# Mutating a minibinder along a strand of TnpB

A phenylalanine stands out at this site, the only residue contributed by a helix on a surface of strands and loops. It belongs to the target, the IS66 family insertion sequence element accessory protein TnpB from Cytophagales.

Target sequence: MFGLSQRQQFFLFSQAVDMRKGFDGLSGIVQQQMGRDVCSGDVYIFLGKRLDRMKLLVWESSGFVLYYKRLEAGTFKLPKVQDHSISLTYSELSLLLEGLEVEVKYRRKRYSKTFEKV

Starting minibinder, 67 residues: EYPSWYREEIDYERSEYFEIEVDGERIDVYRLGNIVYVPYGNVLIIMQGNFSREEVEETAKRQLALL

In silico complex, binder last:
């Protein structure tokens, strides 16, 4: 895979998690609570309970990669949703990574264009 | 010598050290078995798997561009 990162999907888990969770703990959340394939090459995003830390989990061809980011000041803003996870665009992820407010409106992409006929 | 929170993740005493180059910048890399640590600013990249040194460089370059 040649790093076409704008073609990956980005999924934010809607609940804060314990940042002591590593690869196995976060993979369990993806599979059991988000109901998704942890090895799909999509990016799975988690915020810490104090909202000053973020982990991004992605499967690469040779193994898992985990980004661990800590804000020096301020907090990440957890969007308000009812679902277990939120699909983010690349631009929305960029805002979230900077600690900016992300307003995730209802999007038609939830029922996906991967189906020919809905 | 390093920020204290990196010591919660990186075992400096047992890890192998090497450097990689990403866009002309030299970046420290620590490896312990099948786990690779790449500290960069306020981000720690952690890789788990059988990454070659070249794969570490390629992966870090791609993933740093994501951030």
């Amino acid at each position: 895979m040649f790093g076409l990162s704008q073609r990956q999907q980005f999924f934010l888990f809607s609940q804060a998690v314990d940042m002591r969770k590593g690869f196995d703990g976060l993979s369990g959340i993806v599979q059991q609570q988000m109901g998704r394939d942890v090895c799909s090459g999509d990016v799975y995003i988690f915020l810490g309970k104090r909202l000053d830390r973020m982990k991004l989990l992605v499967w690469e061809s040779s193994g898992f990669v985990l980004y661990y980011k800590r804000l020096e000041a301020g907090t990440f803003k957890l969007p308000k949703v009812q679902d277990h996870s939120i699909s983010l665009t690349y631009s929305e992820l960029s805002l979230l990574l900077e600690g900016l407010e992300v307003e995730v409106k209802y999007r038609r992409k939830r029922y996906s264009k991967t189906f020919e006929k809905v | 010598e390093y920020p204290s929170w990196y010591r919660e993740e990186i075992d400096y005493e047992r890890s192998e050290y090497f450097e990689i180059e990403v866009d002309g910048e030299r970046i420290d890399v620590y490896r312990l078995g099948n786990i690779v640590y790449v500290p960069y600013g306020n981000v720690l990249i952690i890789m788990q798997g059988n990454f070659s040194r070249e794969e570490v460089e390629e992966t870090a370059k791609r993933q740093l561009a994501l951030l």

That residue is Phe23. Beside it, the binder's fourth strand pairs with the backbone of target Phe64, Leu66 and Tyr68, while both binder helices add side-chain contacts. Each step mutates the working design, the best binder so far. All structures and binding effects here are computed, not measured, and may be mistaken.

## Leucine 44 to phenylalanine, isoleucine 46 to proline, glutamate 55 to aspartate

Strand residues Leu44 and Ile46 pair with target Tyr68 and Leu66, while Glu55, in the second helix, hydrogen-bonds to target Ser62. According to the structural model, these mutations greatly decrease binding. No reliable pose emerges. Proline, lacking an amide hydrogen for strand pairing, is a plausible but unisolated cause.

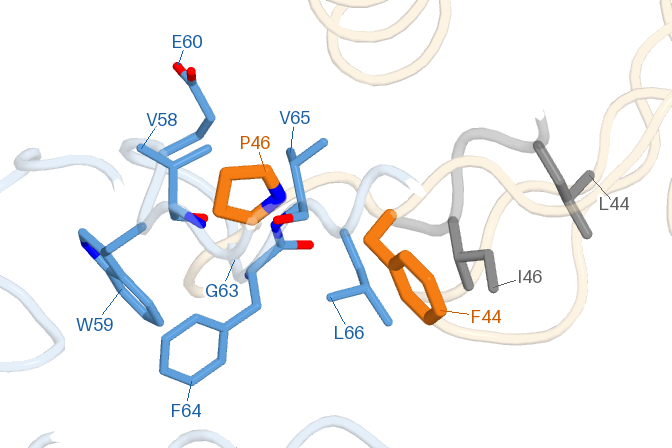
Isoleucine 46 to proline and leucine 44 to phenylalanine, overlaid on the earlier pose near target Phe64, Val65 and Leu66, with old side chains gray, new ones orange and target residues blue. Throughout, dashed lines are the polar contacts of just the one model drawn; some don't hold up in repeat predictions, and the text doesn't count them.

## Glutamate 9 to aspartate, asparagine 42 to glutamine, isoleucine 46 to tyrosine

Glu9 grazes target Tyr68, Asn42 hydrogen-bonds to target Arg70, and Ile46 rests against target Phe23 and Leu66. Compared with the working design, this variant shows a predicted loss of affinity. Its placement is uncertain, so contacts offer no explanation.

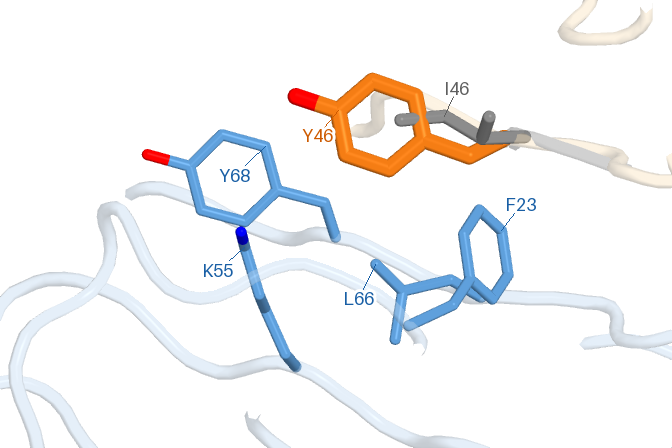
Isoleucine 46 to tyrosine, near target Phe23, Leu66 and Tyr68.

## Glutamate 1 to aspartate

The binder's first residue has no lasting target contact. Following this mutation, the target is expected to be bound about as well as before. Asp1 likewise finds no partner.

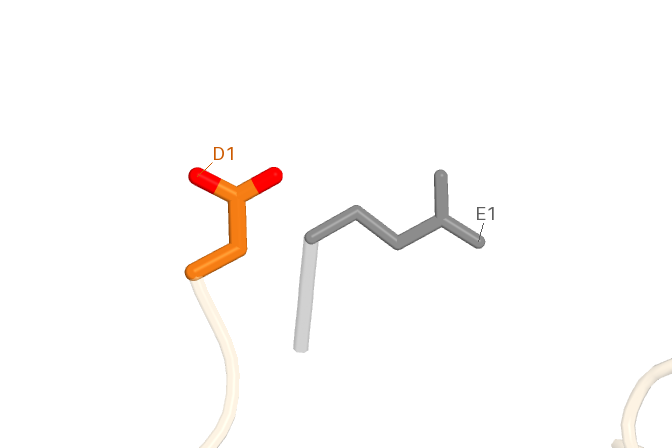
Glutamate 1 to aspartate, with the old binder overlaid on the new pose and no target residue nearby.

## Asparagine 42 to aspartate, isoleucine 45 to leucine, glycine 49 to asparagine

Loop residue Asn42 bonds to target Arg70, Ile45 lies against target Tyr67, and Gly49 skims target Ser62 and Gly63. Versus the working design, the variant is predicted to bind about equally well. Asp42 forms a salt bridge with target Lys69, Leu45 adds target Val65, and Asn49 bonds to target Ser62's backbone. Binder Phe51 and Glu55 lose contacts, perhaps cancelling these gains.

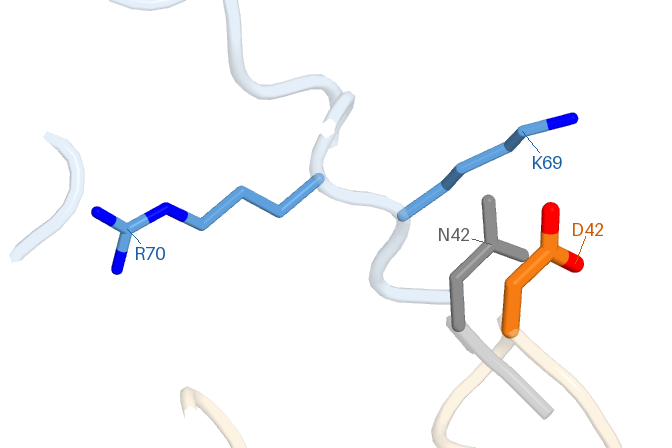
Asparagine 42 to aspartate, beside target Lys69 and Arg70.

## Tyrosine 6 to phenylalanine, leucine 67 to glutamine

Tyr6, in the first helix, makes no consistent target contact, and terminal Leu67 only brushes target Tyr67. With both mutations present, the binder's hold is predicted to tighten, and both are kept. Phe6 stays uninvolved and Gln67 merely grazes target Met1 and Gly3. The benefit may be indirect, since binder Trp5 now reaches target Lys69 and binder Val43 shifts toward target Phe2.

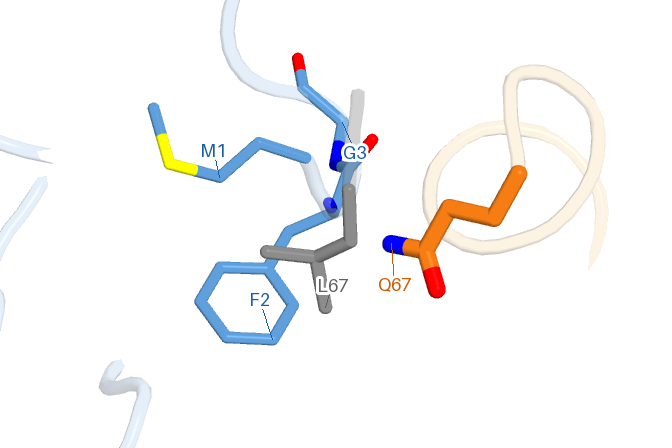
Leucine 67 to glutamine near target Met1, Phe2 and Gly3, with the old binder overlaid on the new pose.

## Glutamate 9 to arginine, leucine 44 to threonine, phenylalanine 51 to tryptophan

Glu9 and Leu44 meet target Tyr68, and loop residue Phe51 covers target Ser62 and Gly63. In the model, these mutations decrease binding. Thr44 stays paired and Trp51 adds target Val65, but Arg9 disengages, and binder Trp5 and Glu8 let go of target Arg70. Positive charge may be unwelcome near that arginine.

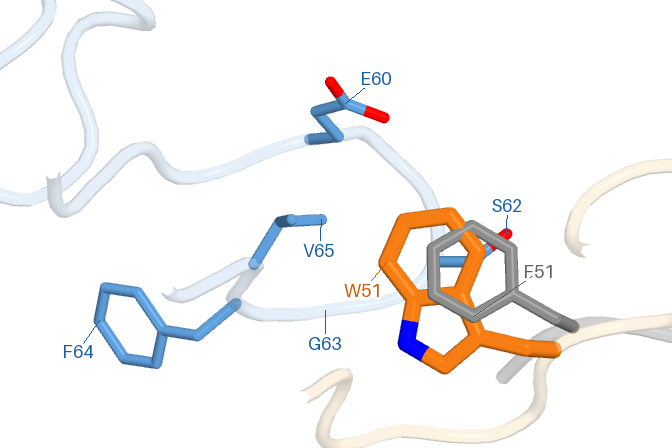
Phenylalanine 51 to tryptophan near target Ser62, Gly63 and Val65, with the old binder overlaid on the new pose.

## Glutamine 63 to lysine

From the second helix, Gln63 hydrogen-bonds to target Gly3, Glu60 and Tyr67. Compared with the working design, the lysine variant shows essentially no change in predicted affinity. Lys63 forms a salt bridge with target Glu60, perhaps an even trade for the hydrogen bond it replaces. The working design keeps glutamine.

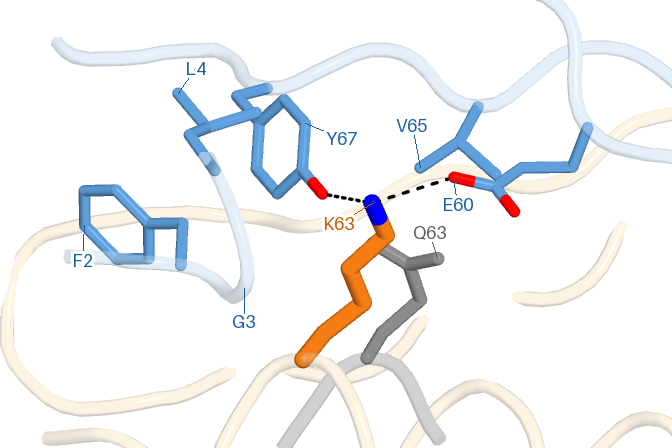
Glutamine 63 to lysine, among target Phe2, Gly3, Glu60 and Tyr67.

## Tryptophan 5 to methionine, leucine 66 to methionine

Trp5 lies across target Tyr68, Lys69 and Arg70, while binder Leu66 skims target Phe2 and Gly3. Following these mutations, the target is predicted to be bound about as well as before. Met5 reaches target Arg70 and Glu72, and Met66 bonds to target Met1 through the backbone. Binder Glu8 loses its salt bridge, so gains and losses may balance.

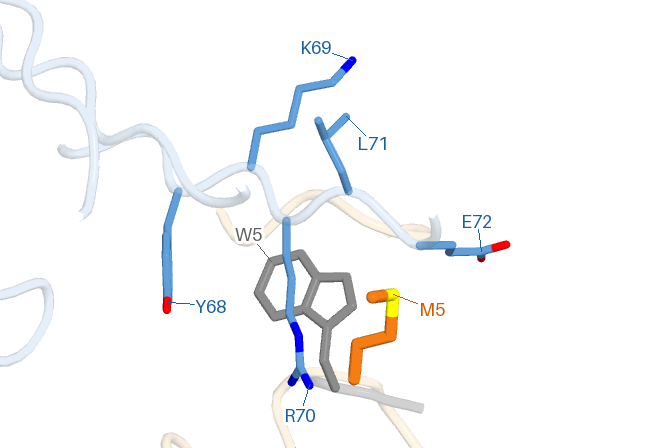
Tryptophan 5 to methionine, alongside target Tyr68 through Glu72.

## Leucine 44 to tryptophan, glycine 49 to serine

Leu44 pairs with target Tyr68, and Gly49 lightly touches target Ser62. Versus the working design, this variant binds far worse in the model. Trp44 keeps the pairing and leans on Tyr68, while Ser49 adds nothing. Binder Trp5, Glu8 and Glu9 all lose contacts, suggesting that the bulky indole crowds the first helix.

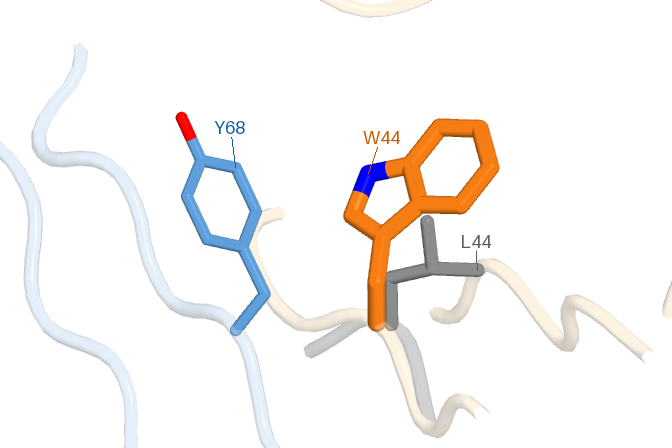
Leucine 44 to tryptophan, beside target Tyr68.

## Glutamate 8 to aspartate

Glu8, in the first helix, forms a salt bridge with target Arg70. With aspartate there, the binder's predicted hold stays about the same. The shorter side chain loses the bridge, which therefore seems to contribute little.

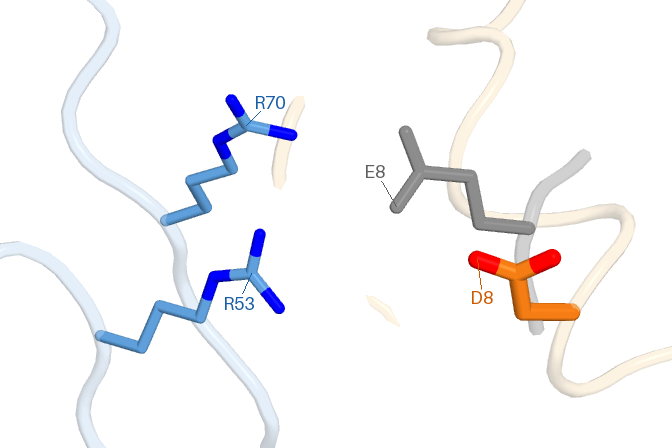
Glutamate 8 to aspartate, with target Arg53 and Arg70.

## Glutamine 48 to glycine

At the end of the pairing strand, Gln48 bonds to target Phe64's backbone and presses against target Phe23. According to the model, glycine increases binding, and it is carried forward. The backbone bond survives, the Phe23 contact disappears, and binder Val43 regains target Lys69. Removing the side chain may let the strands settle together more comfortably.

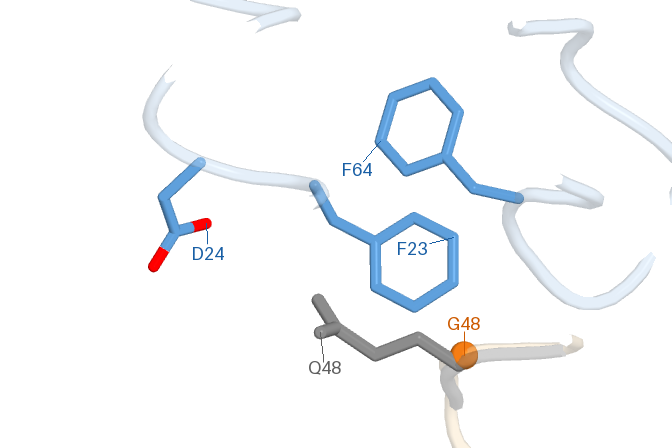
Glutamine 48 to glycine, near target Phe23, Asp24 and Phe64.

## Leucine 66 to isoleucine

In the binder's tail, Leu66 now rests on target Phe2 and Gly3. Compared with the working design, the isoleucine variant shows no real change in computed affinity. Ile66 gives up those contacts, so they appear dispensable.

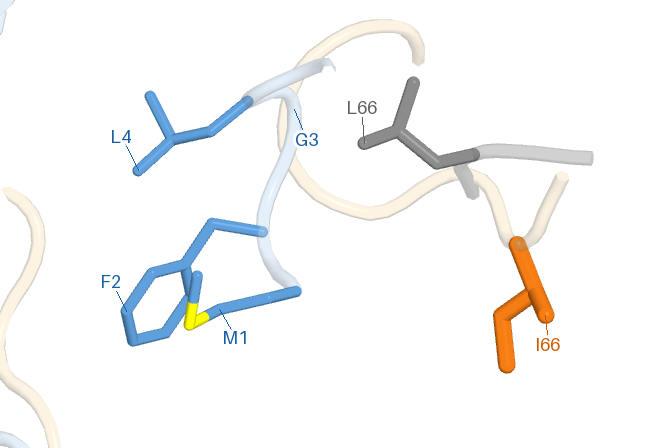
Leucine 66 to isoleucine, beside target Met1 through Leu4.

## Glutamate 8 to methionine, isoleucine 35 to leucine, valine 43 to histidine

Glu8 bridges to target Arg70, third-strand Ile35 touches target Phe23, and Val43 sits against target Phe2 and Lys69. Following these mutations, the target is expected to be bound far worse. Met8 loses the bridge, which seemed expendable earlier, while Leu35 and His43 keep the same partners. The contacts do not explain the drop, though two β-branched residues, well suited to strands, are gone.

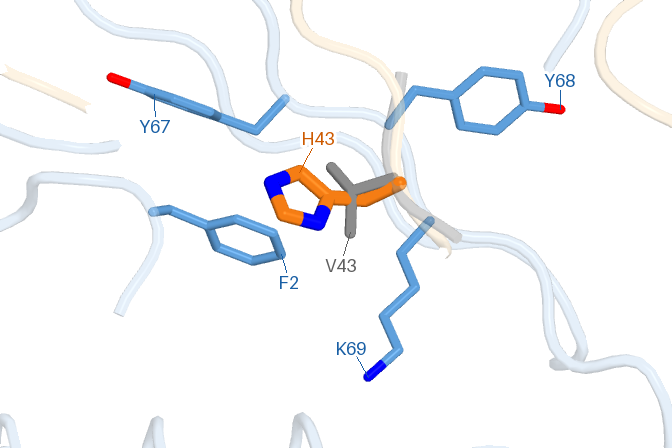
Valine 43 to histidine, near target Phe2, Tyr67 and Lys69.

## Glycine 41 to lysine, isoleucine 46 to glutamate, glutamine 63 to lysine

Loop residue Gly41 has no regular partner, Ile46 touches target Phe23 and Leu66, and Gln63 bonds to target Gly3, Glu60 and Tyr67. Versus the working design, this combination is predicted to bind better, and all three are kept. Lys41 remains free, and Glu46 leaves Phe23 but stays paired. Lys63 bridges to target Glu60 and, with binder Ile45 and Leu64, closes around target Phe2. Lysine 63 alone was neutral earlier, so the gain probably depends on its companions or on the Gly48 background.

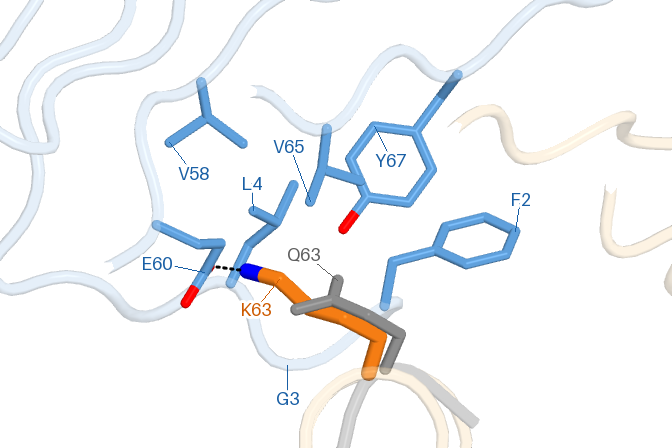
Glutamine 63 to lysine, with target Phe2, Gly3, Glu60 and Tyr67.

## Glycine 48 to alanine

Gly48 contributes only its backbone bond to target Phe64. With alanine present, the binder's hold is predicted to loosen sharply. Ala48 keeps the bond and touches target Phe23, suggesting that even a methyl group crowds this spot.

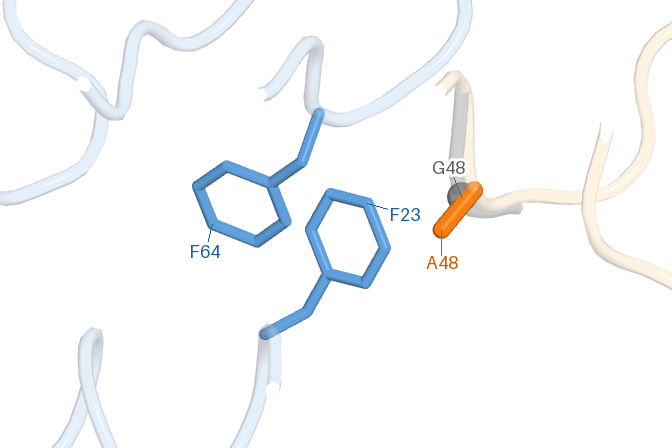
Glycine 48 to alanine, beside target Phe23 and Phe64.

## Glycine 48 to glutamate

The starting point is again Gly48, paired with target Phe64. According to the model, glutamate greatly decreases binding. Glu48 meets target Phe23 and brings a like charge near target Asp24. Repulsion may contribute, but crowding better explains why glutamine, alanine and glutamate all trail glycine.

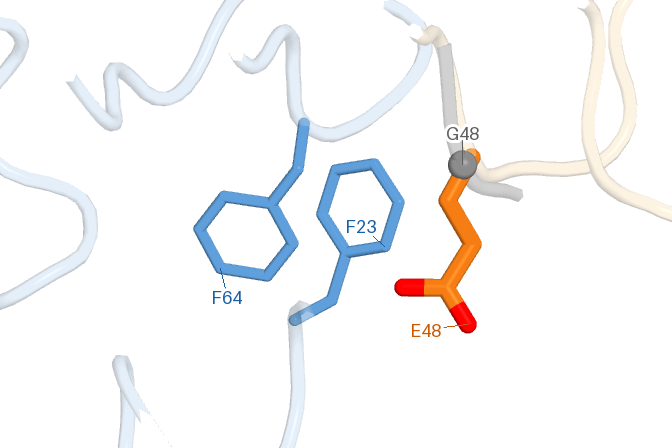
Glycine 48 to glutamate, beside target Phe23 and Phe64.

## Glutamate 55 to isoleucine, arginine 62 to leucine

On the second helix, Glu55 hydrogen-bonds to target Ser62, and Arg62 bridges to target Glu60. Compared with the working design, this variant shows a large loss of predicted affinity. Ile55 scarcely reaches the serine and Leu62 disengages. Hydrocarbon side chains cannot replace either polar interaction, which likely explains the loss.

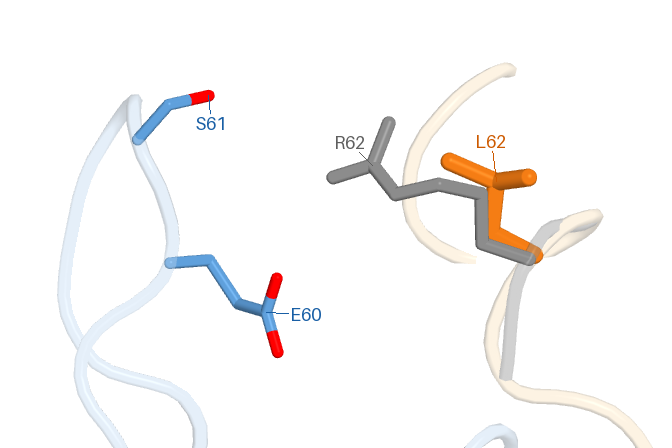
Arginine 62 to leucine, near target Glu60 and Ser61.

## Glutamate 55 to tyrosine, arginine 62 to glutamate

The same two binder residues start out engaging target Ser62 and Glu60. Following these mutations, the target is predicted to be bound far worse. Tyr55 preserves a hydrogen bond to the serine, but Glu62 has no partner. Reversing the charge opposite target Glu60 is a likely cause, although it is not tested alone.

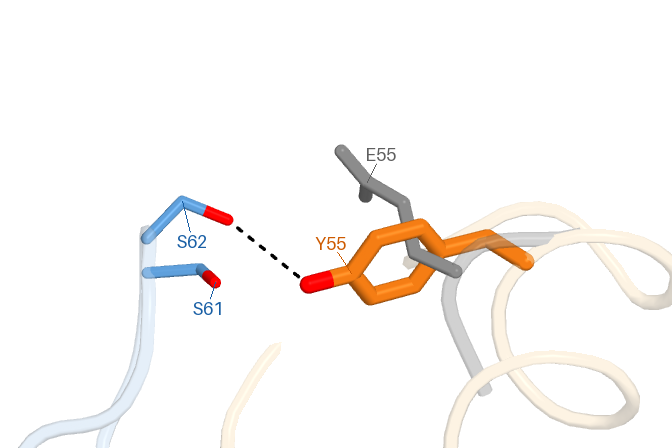
Glutamate 55 to tyrosine, near target Ser61 and Ser62.

## Leucine 44 to tyrosine, glutamate 46 to proline, methionine 47 to glutamate

Leu44 and Glu46 pair with target Tyr68 and Leu66, while Met47 brushes target Phe23, Phe64 and Val65. Versus the working design, the variant is computed to bind far worse. It cannot be placed reliably, and proline again may interrupt the strand pairing.

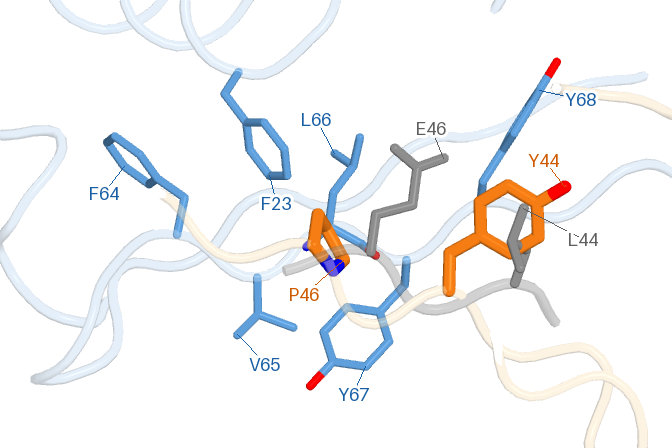
Glutamate 46 to proline and leucine 44 to tyrosine, overlaid on the earlier pose beside target Phe23 and Phe64 through Tyr68.

## The resulting design and what the target wants

The best design overall: EYPSWFREEIDYERSEYFEIEVDGERIDVYRLGNIVYVPYKNVLIEMGGNFSREEVEETAKRKLALQ

It carries Phe6, Lys41, Glu46, Gly48, Lys63 and Gln67. Its interface is confidently modelled, and it is predicted to bind far better than the starting binder.

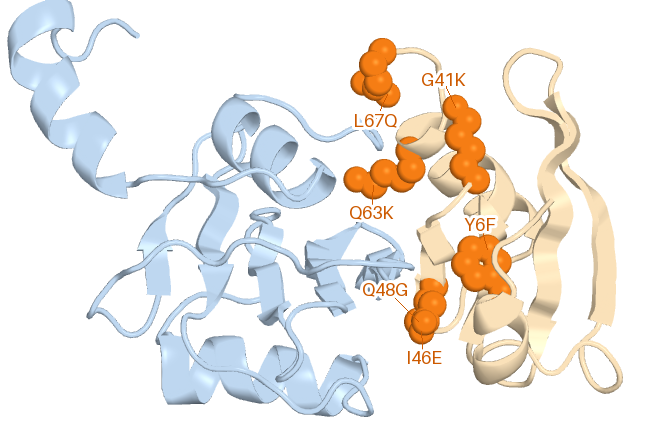
The final complex, with the target pale blue, the binder pale orange and side chains that differ from the start as orange spheres.

The predictions favor a binder strand whose positions 44, 46 and 48 pair with target Tyr68, Leu66 and Phe64. The clearest preference, supported by single mutations, is glycine at 48, next to target Phe23. Position 46 accommodates isoleucine or glutamate. Leu44, Val43 and Ile35 look worth keeping, although their replacements always come with other mutations.

Around that strand, the predictions favor positive side chains at binder 62 and 63 facing target Glu60, a hydrogen-bonding residue at 55 for target Ser62, and hydrophobic residues at 43, 45 and 64 around target Phe2. The first helix covers target Tyr68 and Arg70, though its Glu8 salt bridge seems optional.

They argue against a side chain at 48 and, less directly, against proline in the pairing strand, aromatic bulk at 44 and loss of the positive charge at 62.